Client: The target is a bacterial Roadblock/LAMTOR2 domain-containing protein: MKDVLVNLNKEVGVKGSMIVTRDGVVVAQEILPPLNGDAVAAIASNSIQRVNASLRELGGNNFARYLFNSTYGKMIFTETGDAYLVVVLDKHINIDFTMLAVQSAARKIKNLGSMA

The starting design is a 66-residue minibinder: LSKEDILDLAMEFISLFKEEEEDEDESIIDFEIIIYVDGKYITIKGKIDYDEEEIISLEITIGEEN

Where does it sit?

Consultant: Its first helix lies across the target's I43, S47, R50, F68 and M75, while its first strand pairs with the target's backbone from A64 to T71. The structures and binding effects are all predictions and may be mistaken.

Client: Round one is F13H. The binder's helix residue F13 rests against target I43, S47, Y66, F68, M75 and F77. What's your verdict?

Consultant: Neutral; predicted binding is flat. Histidine gives up target I43 and S47 but hydrogen-bonds to Y66, perhaps an even trade. The starting design remains the current lead.

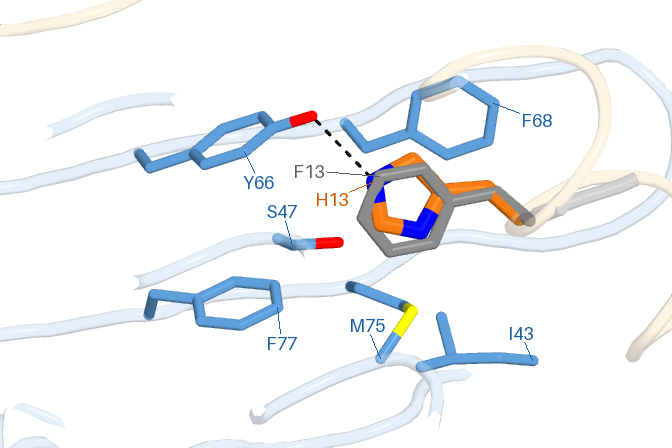
F13H beside target S47, Y66, F68 and M75, with the old side chain gray, the new one orange and target residues blue. The close-ups each come from a single predicted structure, whose polar contacts are dashed; only those that persist from model to model count as bonds in the text.

Client: Next is F13K/E21D/D30E/F31Y. Besides F13's pocket, this involves loop residue E21, touching target Y72 and K91, and strand residues D30 and F31, on target T71 and F68. Is it an improvement?

Consultant: No, it's predicted to be on par. K13 lays its chain in the pocket and hydrogen-bonds to target S47 and Y66, whose hydroxyls may accommodate its charge. The other positions keep their partners, except target Y72.

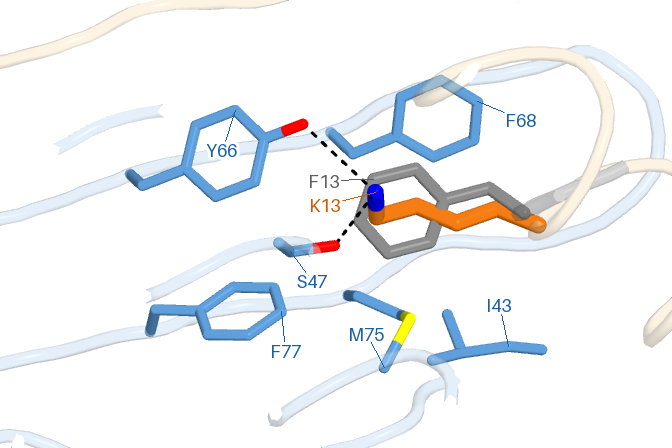
F13K among target I43, S47, Y66 and F68.

Client: If E21D were the only change, shortening the side chain that salt-bridges target K91, would binding stay the same?

Consultant: Yes, in the prediction. D21 has no lasting target contact, which suggests the bridge contributes little.

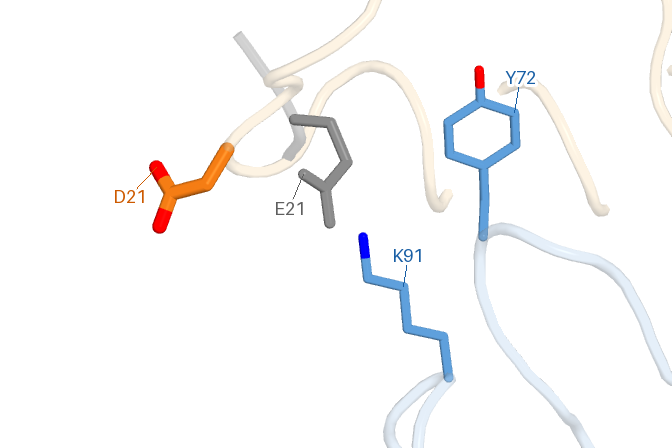
E21D with target Y72 and K91.

Client: V37 ends the binder's strand, against target L55 and F63. What's the verdict on V37A?

Consultant: Neutral, with computed binding unchanged. Alanine still reaches both, so the extra bulk seems dispensable.

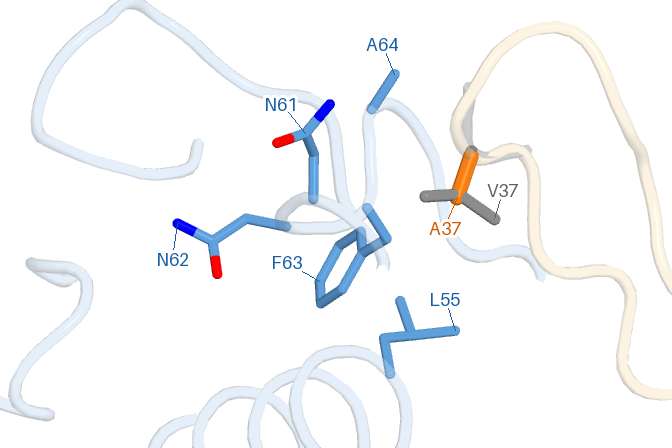
V37A near target L55 and F63.

Client: D8, on the helix, salt-bridges target R50. Is D8F likely to reinforce the interaction?

Consultant: No, it's predicted to leave it as is. The ring lies against target R50 and N46, while binder E12 loses its hydrogen bond to N46. Aromatic rings pack well on arginine, which may offset the losses.

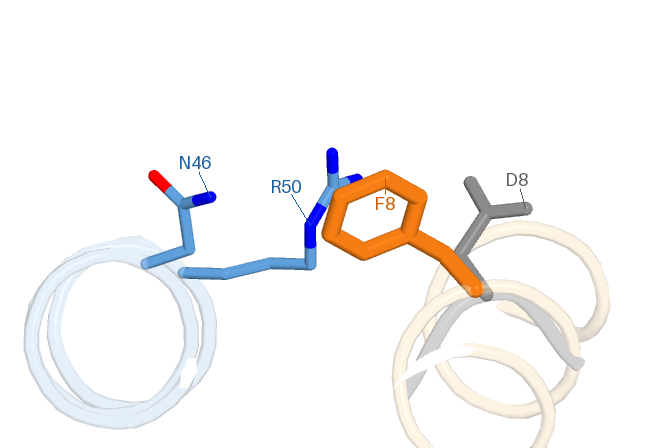
D8F beside target N46 and R50.

Client: F13H/E20N/E26D/V37A revisits two positions and adds E20, grazing target P34 and L35, and E26, grazing target Y72. Does it gain or lose affinity?

Consultant: Neither; modelled affinity is conserved. H13 hydrogen-bonds to target S47 and Y66, and A37 keeps F63 but loses L55. N20 and D26 stay peripheral, probably too distant to matter much.

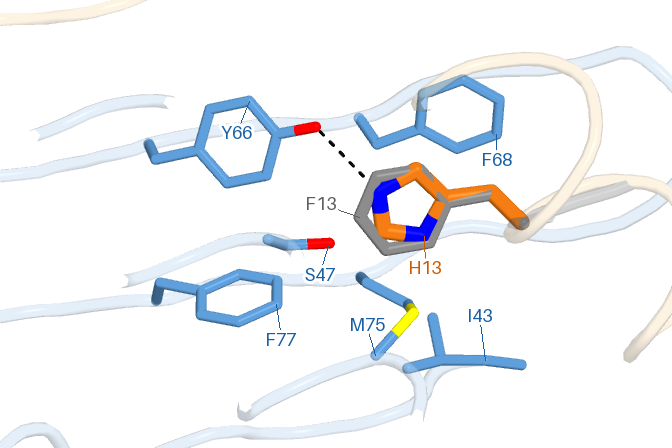
F13H with target S47, Y66, F68 and F77.

Client: How would you judge D8E/F13D/E20R/D23G? D8 pairs with target R50, F13 fills its pocket, and E20 and D23 only skim the surface.

Consultant: Neutral; expected binding is flat. E8 touches target R50 without a salt bridge, R20 nears the like-charged target K15, and G23 makes no stable contact. D13 hydrogen-bonds to target S47 and Y66, which may explain how an acid is tolerated there.

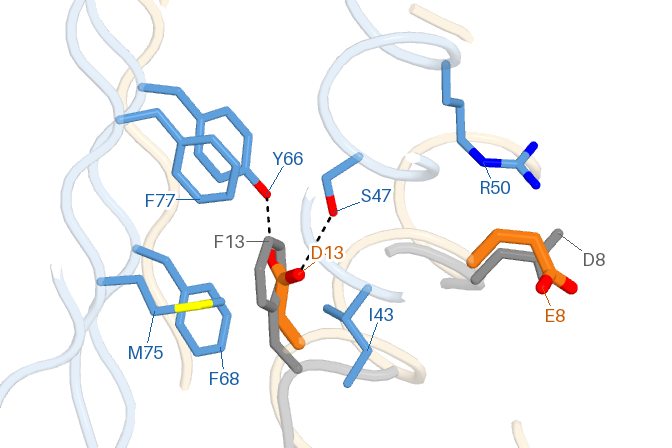
F13D and D8E near target S47, R50 and Y66.

Client: The helix's L16 contacts target L35, V40 and I43. Does L16F improve on the current lead?

Consultant: No, the two are computed to be level. The ring adds target A39, but binder F17 loses target M75, so added bulk may just redistribute the packing.

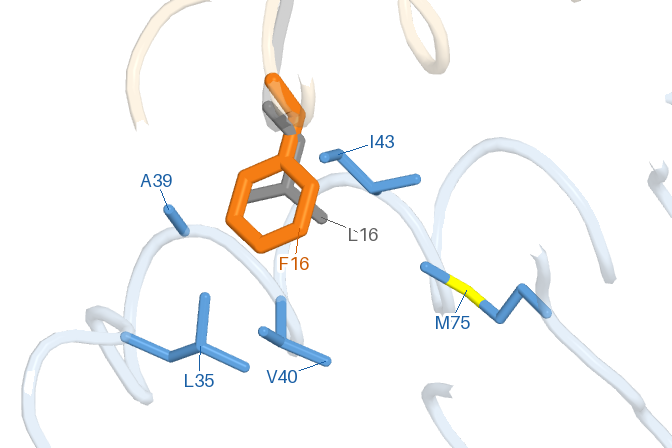
L16F against target L35, A39, V40 and I43.

Client: Loop residue E26 brushes target Y72. With E26F alone, would binding be the same?

Consultant: Yes, it's expected to be. F26 lies against that tyrosine and makes a backbone hydrogen bond to it, but contacts from a possibly flexible loop may be worth little.

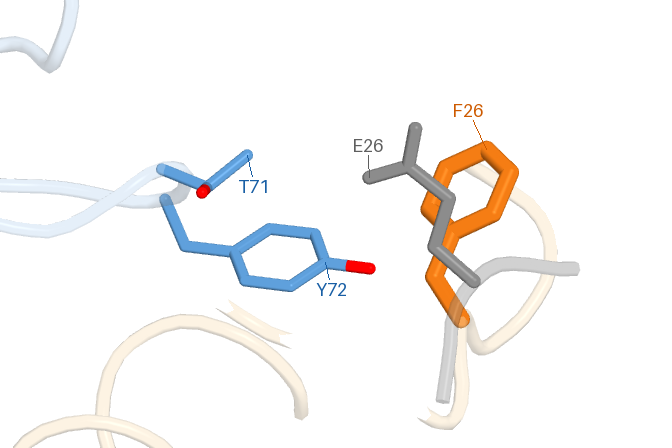
E26F near target T71 and Y72.

Client: E32, on the strand, hydrogen-bonds to target N69 through both backbone and side chain. Your verdict on E32Q?

Consultant: Neutral, with no predicted change. Glutamine keeps both bonds, so the charge appears unnecessary.

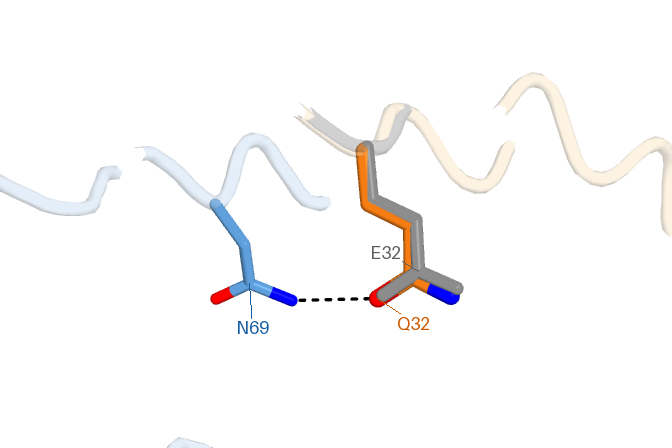
E32Q beside target N69.

Client: Now L1S/D8F/F13H/I29V. Alongside the familiar D8 and F13, L1 touches target S54 and bonds to it through the backbone, and I29 rests on target Y72. Is the interaction reinforced?

Consultant: Yes, it's predicted to be, and this becomes the current lead. S1 lets go of the target, and binder D5 hydrogen-bonds to target S54 instead. F8 lies on target R50, H13 bonds to S47 and Y66, and V29 keeps Y72. D8F and F13H were each neutral alone, so the gain may come from L1S, I29V or the combination.

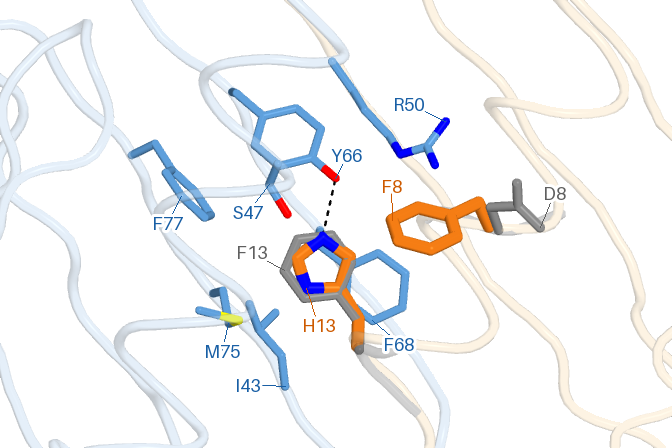
F13H and D8F with target S47, R50, Y66 and F68.

Client: In this lead, E20 and E21 salt-bridge target K15 and K91, E26's backbone bonds to target Y72, and V37 touches target L55 and F63. Does E20N/E21D/E26D/V37A gain or lose affinity?

Consultant: Neither, by prediction. N20 loses the bridge and touches target P34, A37 loses F63, and both aspartates keep their bonds. These edge positions seem forgiving.

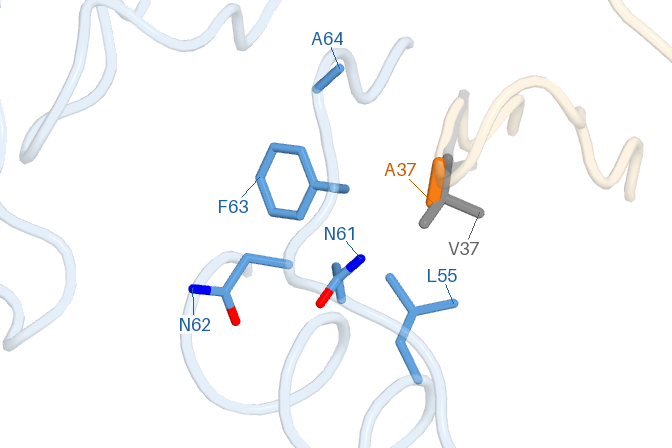
V37A with target L55, N61 and F63.

Client: What about F8D/E12D/H13Y/K18R? These helix residues touch target R50, I43, the Y66 pocket and Y72, respectively.

Consultant: Neutral; modelled binding holds steady. D8 restores the salt bridge, D12 keeps target I43, Y13 bonds to target S47 and Y66, and R18 adds a hydrogen bond to target Y72. Each seems a workable substitute, though opposing effects could cancel.

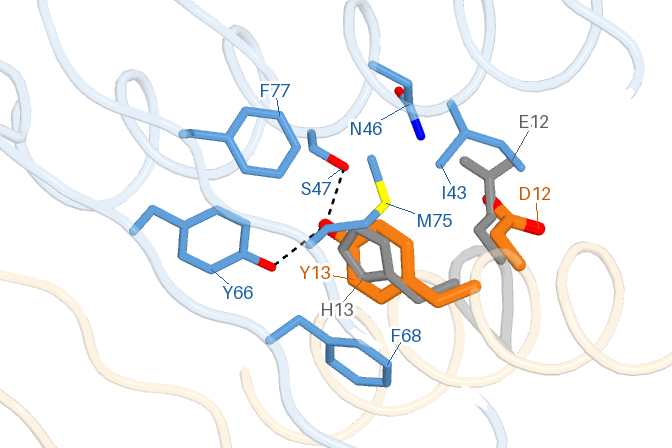
H13Y and E12D near target I43, S47 and Y66.

Client: Is L9E/F17I/E20D/E26D an improvement? L9 sits on target S47 and V51, and F17 spans target Y72, G73, K74, M75 and V88. E20 and E26 bond to target K15 and Y72.

Consultant: No, it's a predicted step backward, so the lead stands. E9 bonds to target S47, Y66 and R50 but leaves V51. I17 gains target F68 while losing K74, M75 and V88. D20 keeps its bridge, and D26 loses its hydrogen bond. Lost hydrophobic packing at 9 or 17 is the likeliest cause, though neither is isolated.

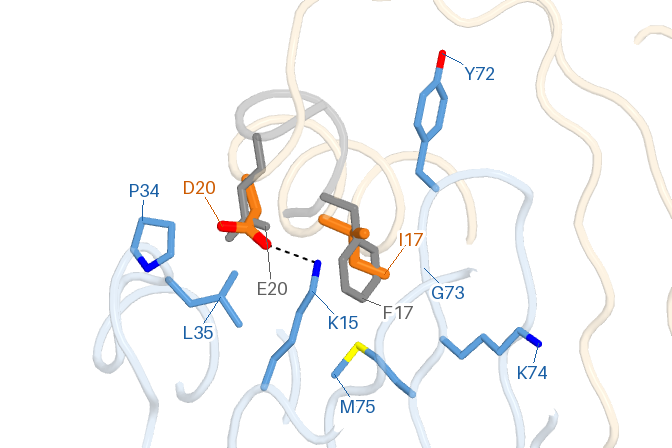
F17I and E20D with target K15, P34, Y72 and M75.

Client: L16 still touches target L35, V40 and I43. If L16I were the only difference, would binding remain the same?

Consultant: No, it's predicted to increase, making this the current lead. I16 swaps target L35 for M75, and binder I14 reaches target Y72, although H13 loses its hydrogen bond to target S47. Since the larger phenylalanine was neutral earlier, branching shape may matter more than size.

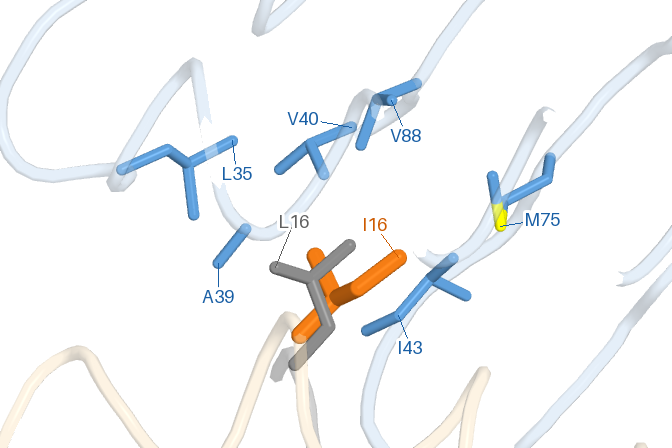
L16I among target L35, V40, I43 and M75.

Client: E21 now has no persistent target contact. What's the verdict on E21D here?

Consultant: Neutral; computed binding is unchanged. D21 doesn't engage either, so little is presumably at stake.

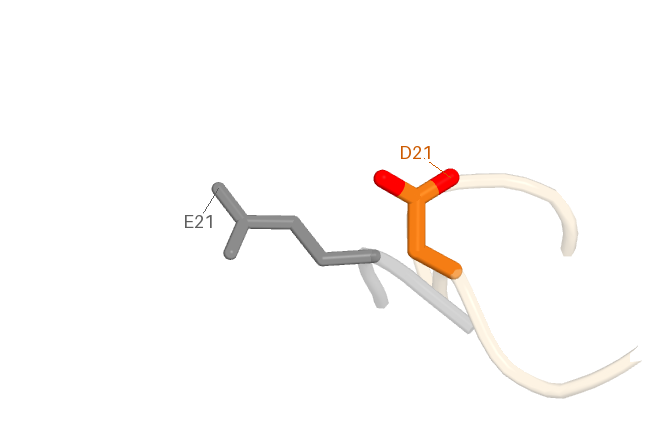
E21D, with no target residue near enough to draw.

Client: S1, at the binder's tip, also lacks a stable contact. Would S1L reinforce the interaction?

Consultant: No, it's predicted to undermine it badly, and serine stays. Leucine regains its contacts with target S54, while binder L9 loses target R50 and binder E12 loses its bond to target N46. These shifts don't explain so large a drop, but the reversal suggests L1S contributed to the earlier gain.

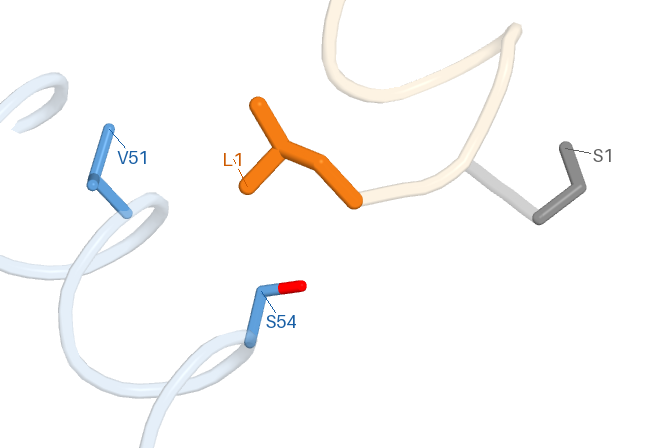
S1L near target V51 and S54, with the old binder laid onto the new pose.

Client: D30 touches target T71 and pairs with its backbone. Does D30P gain or lose affinity?

Consultant: Neither; predicted affinity is conserved. Proline lacks a backbone NH, and the hydrogen bond disappears while the packing remains. This end of the strand pairing seems expendable.

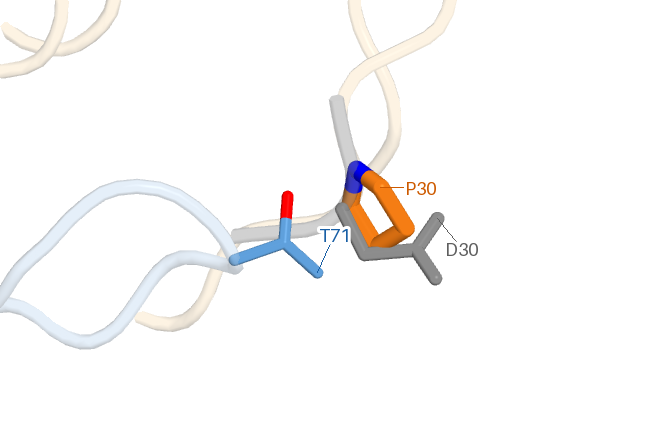
D30P beside target T71.

Client: How do you rate H13Y/E20Y/E24A/F31M? H13 bonds to target Y66, E20 bridges target K15, loop residue E24 touches target Y72, and F31 contacts target F68.

Consultant: Neutral; expected binding is flat. Y13 adds target I43 and S47, Y20 loses the bridge but keeps target P34 and L35, and A24 and M31 retain their partners. Binder L9 loses target R50 and V51, so gains and losses may balance.

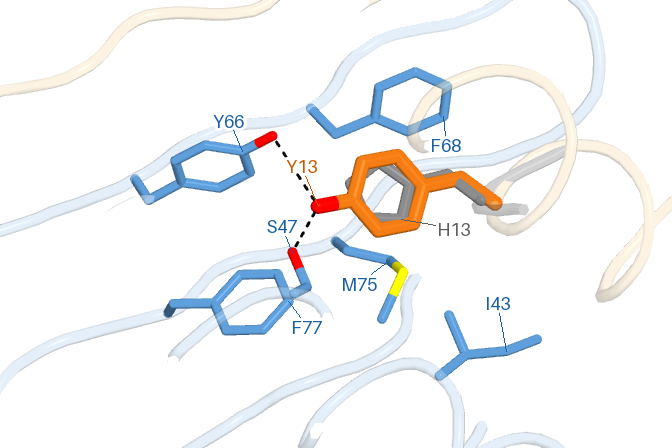
H13Y with target I43, S47, Y66 and M75.

Client: Which design is best overall?

Consultant: The one carrying L1S/D8F/F13H/L16I/I29V, predicted to bind far better than the start, with a confidently modelled interface: SSKEDILFLAMEHISIFKEEEEDEDESIVDFEIIIYVDGKYITIKGKIDYDEEEIISLEITIGEEN

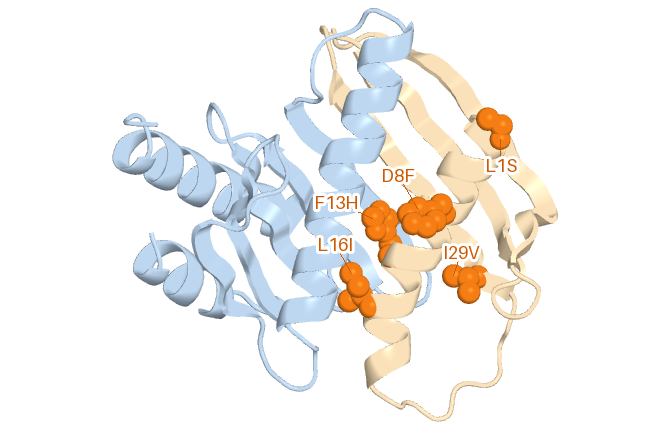
The final complex, with the target pale blue, the binder pale orange and side chains that differ from the start as orange spheres.

Client: So what does this target want from a binder?

Consultant: The predictions favor a hydrophobic helix face beside a paired strand. On the helix, that means leucine at 9 against target V51, isoleucine at 16 against target V40, I43 and M75, and phenylalanine at 17 reaching target V88. Position 13 accepts phenylalanine or, mostly in combinations, varied polar residues that bond to target Y66. Position 8 can meet target R50 with an acid or a ring.

Binder residues 32, 34 and 36 supply backbone pairing, with I33 and I35 against target Y66, though 33 to 36 are never varied. Positions 20, 21, 26, 30 and 37 look tolerant, and extra contacts at the edges bring no predicted gain. The predictions favor serine over leucine at position 1, and argue against putting an acid at 9 while shrinking the ring at 17.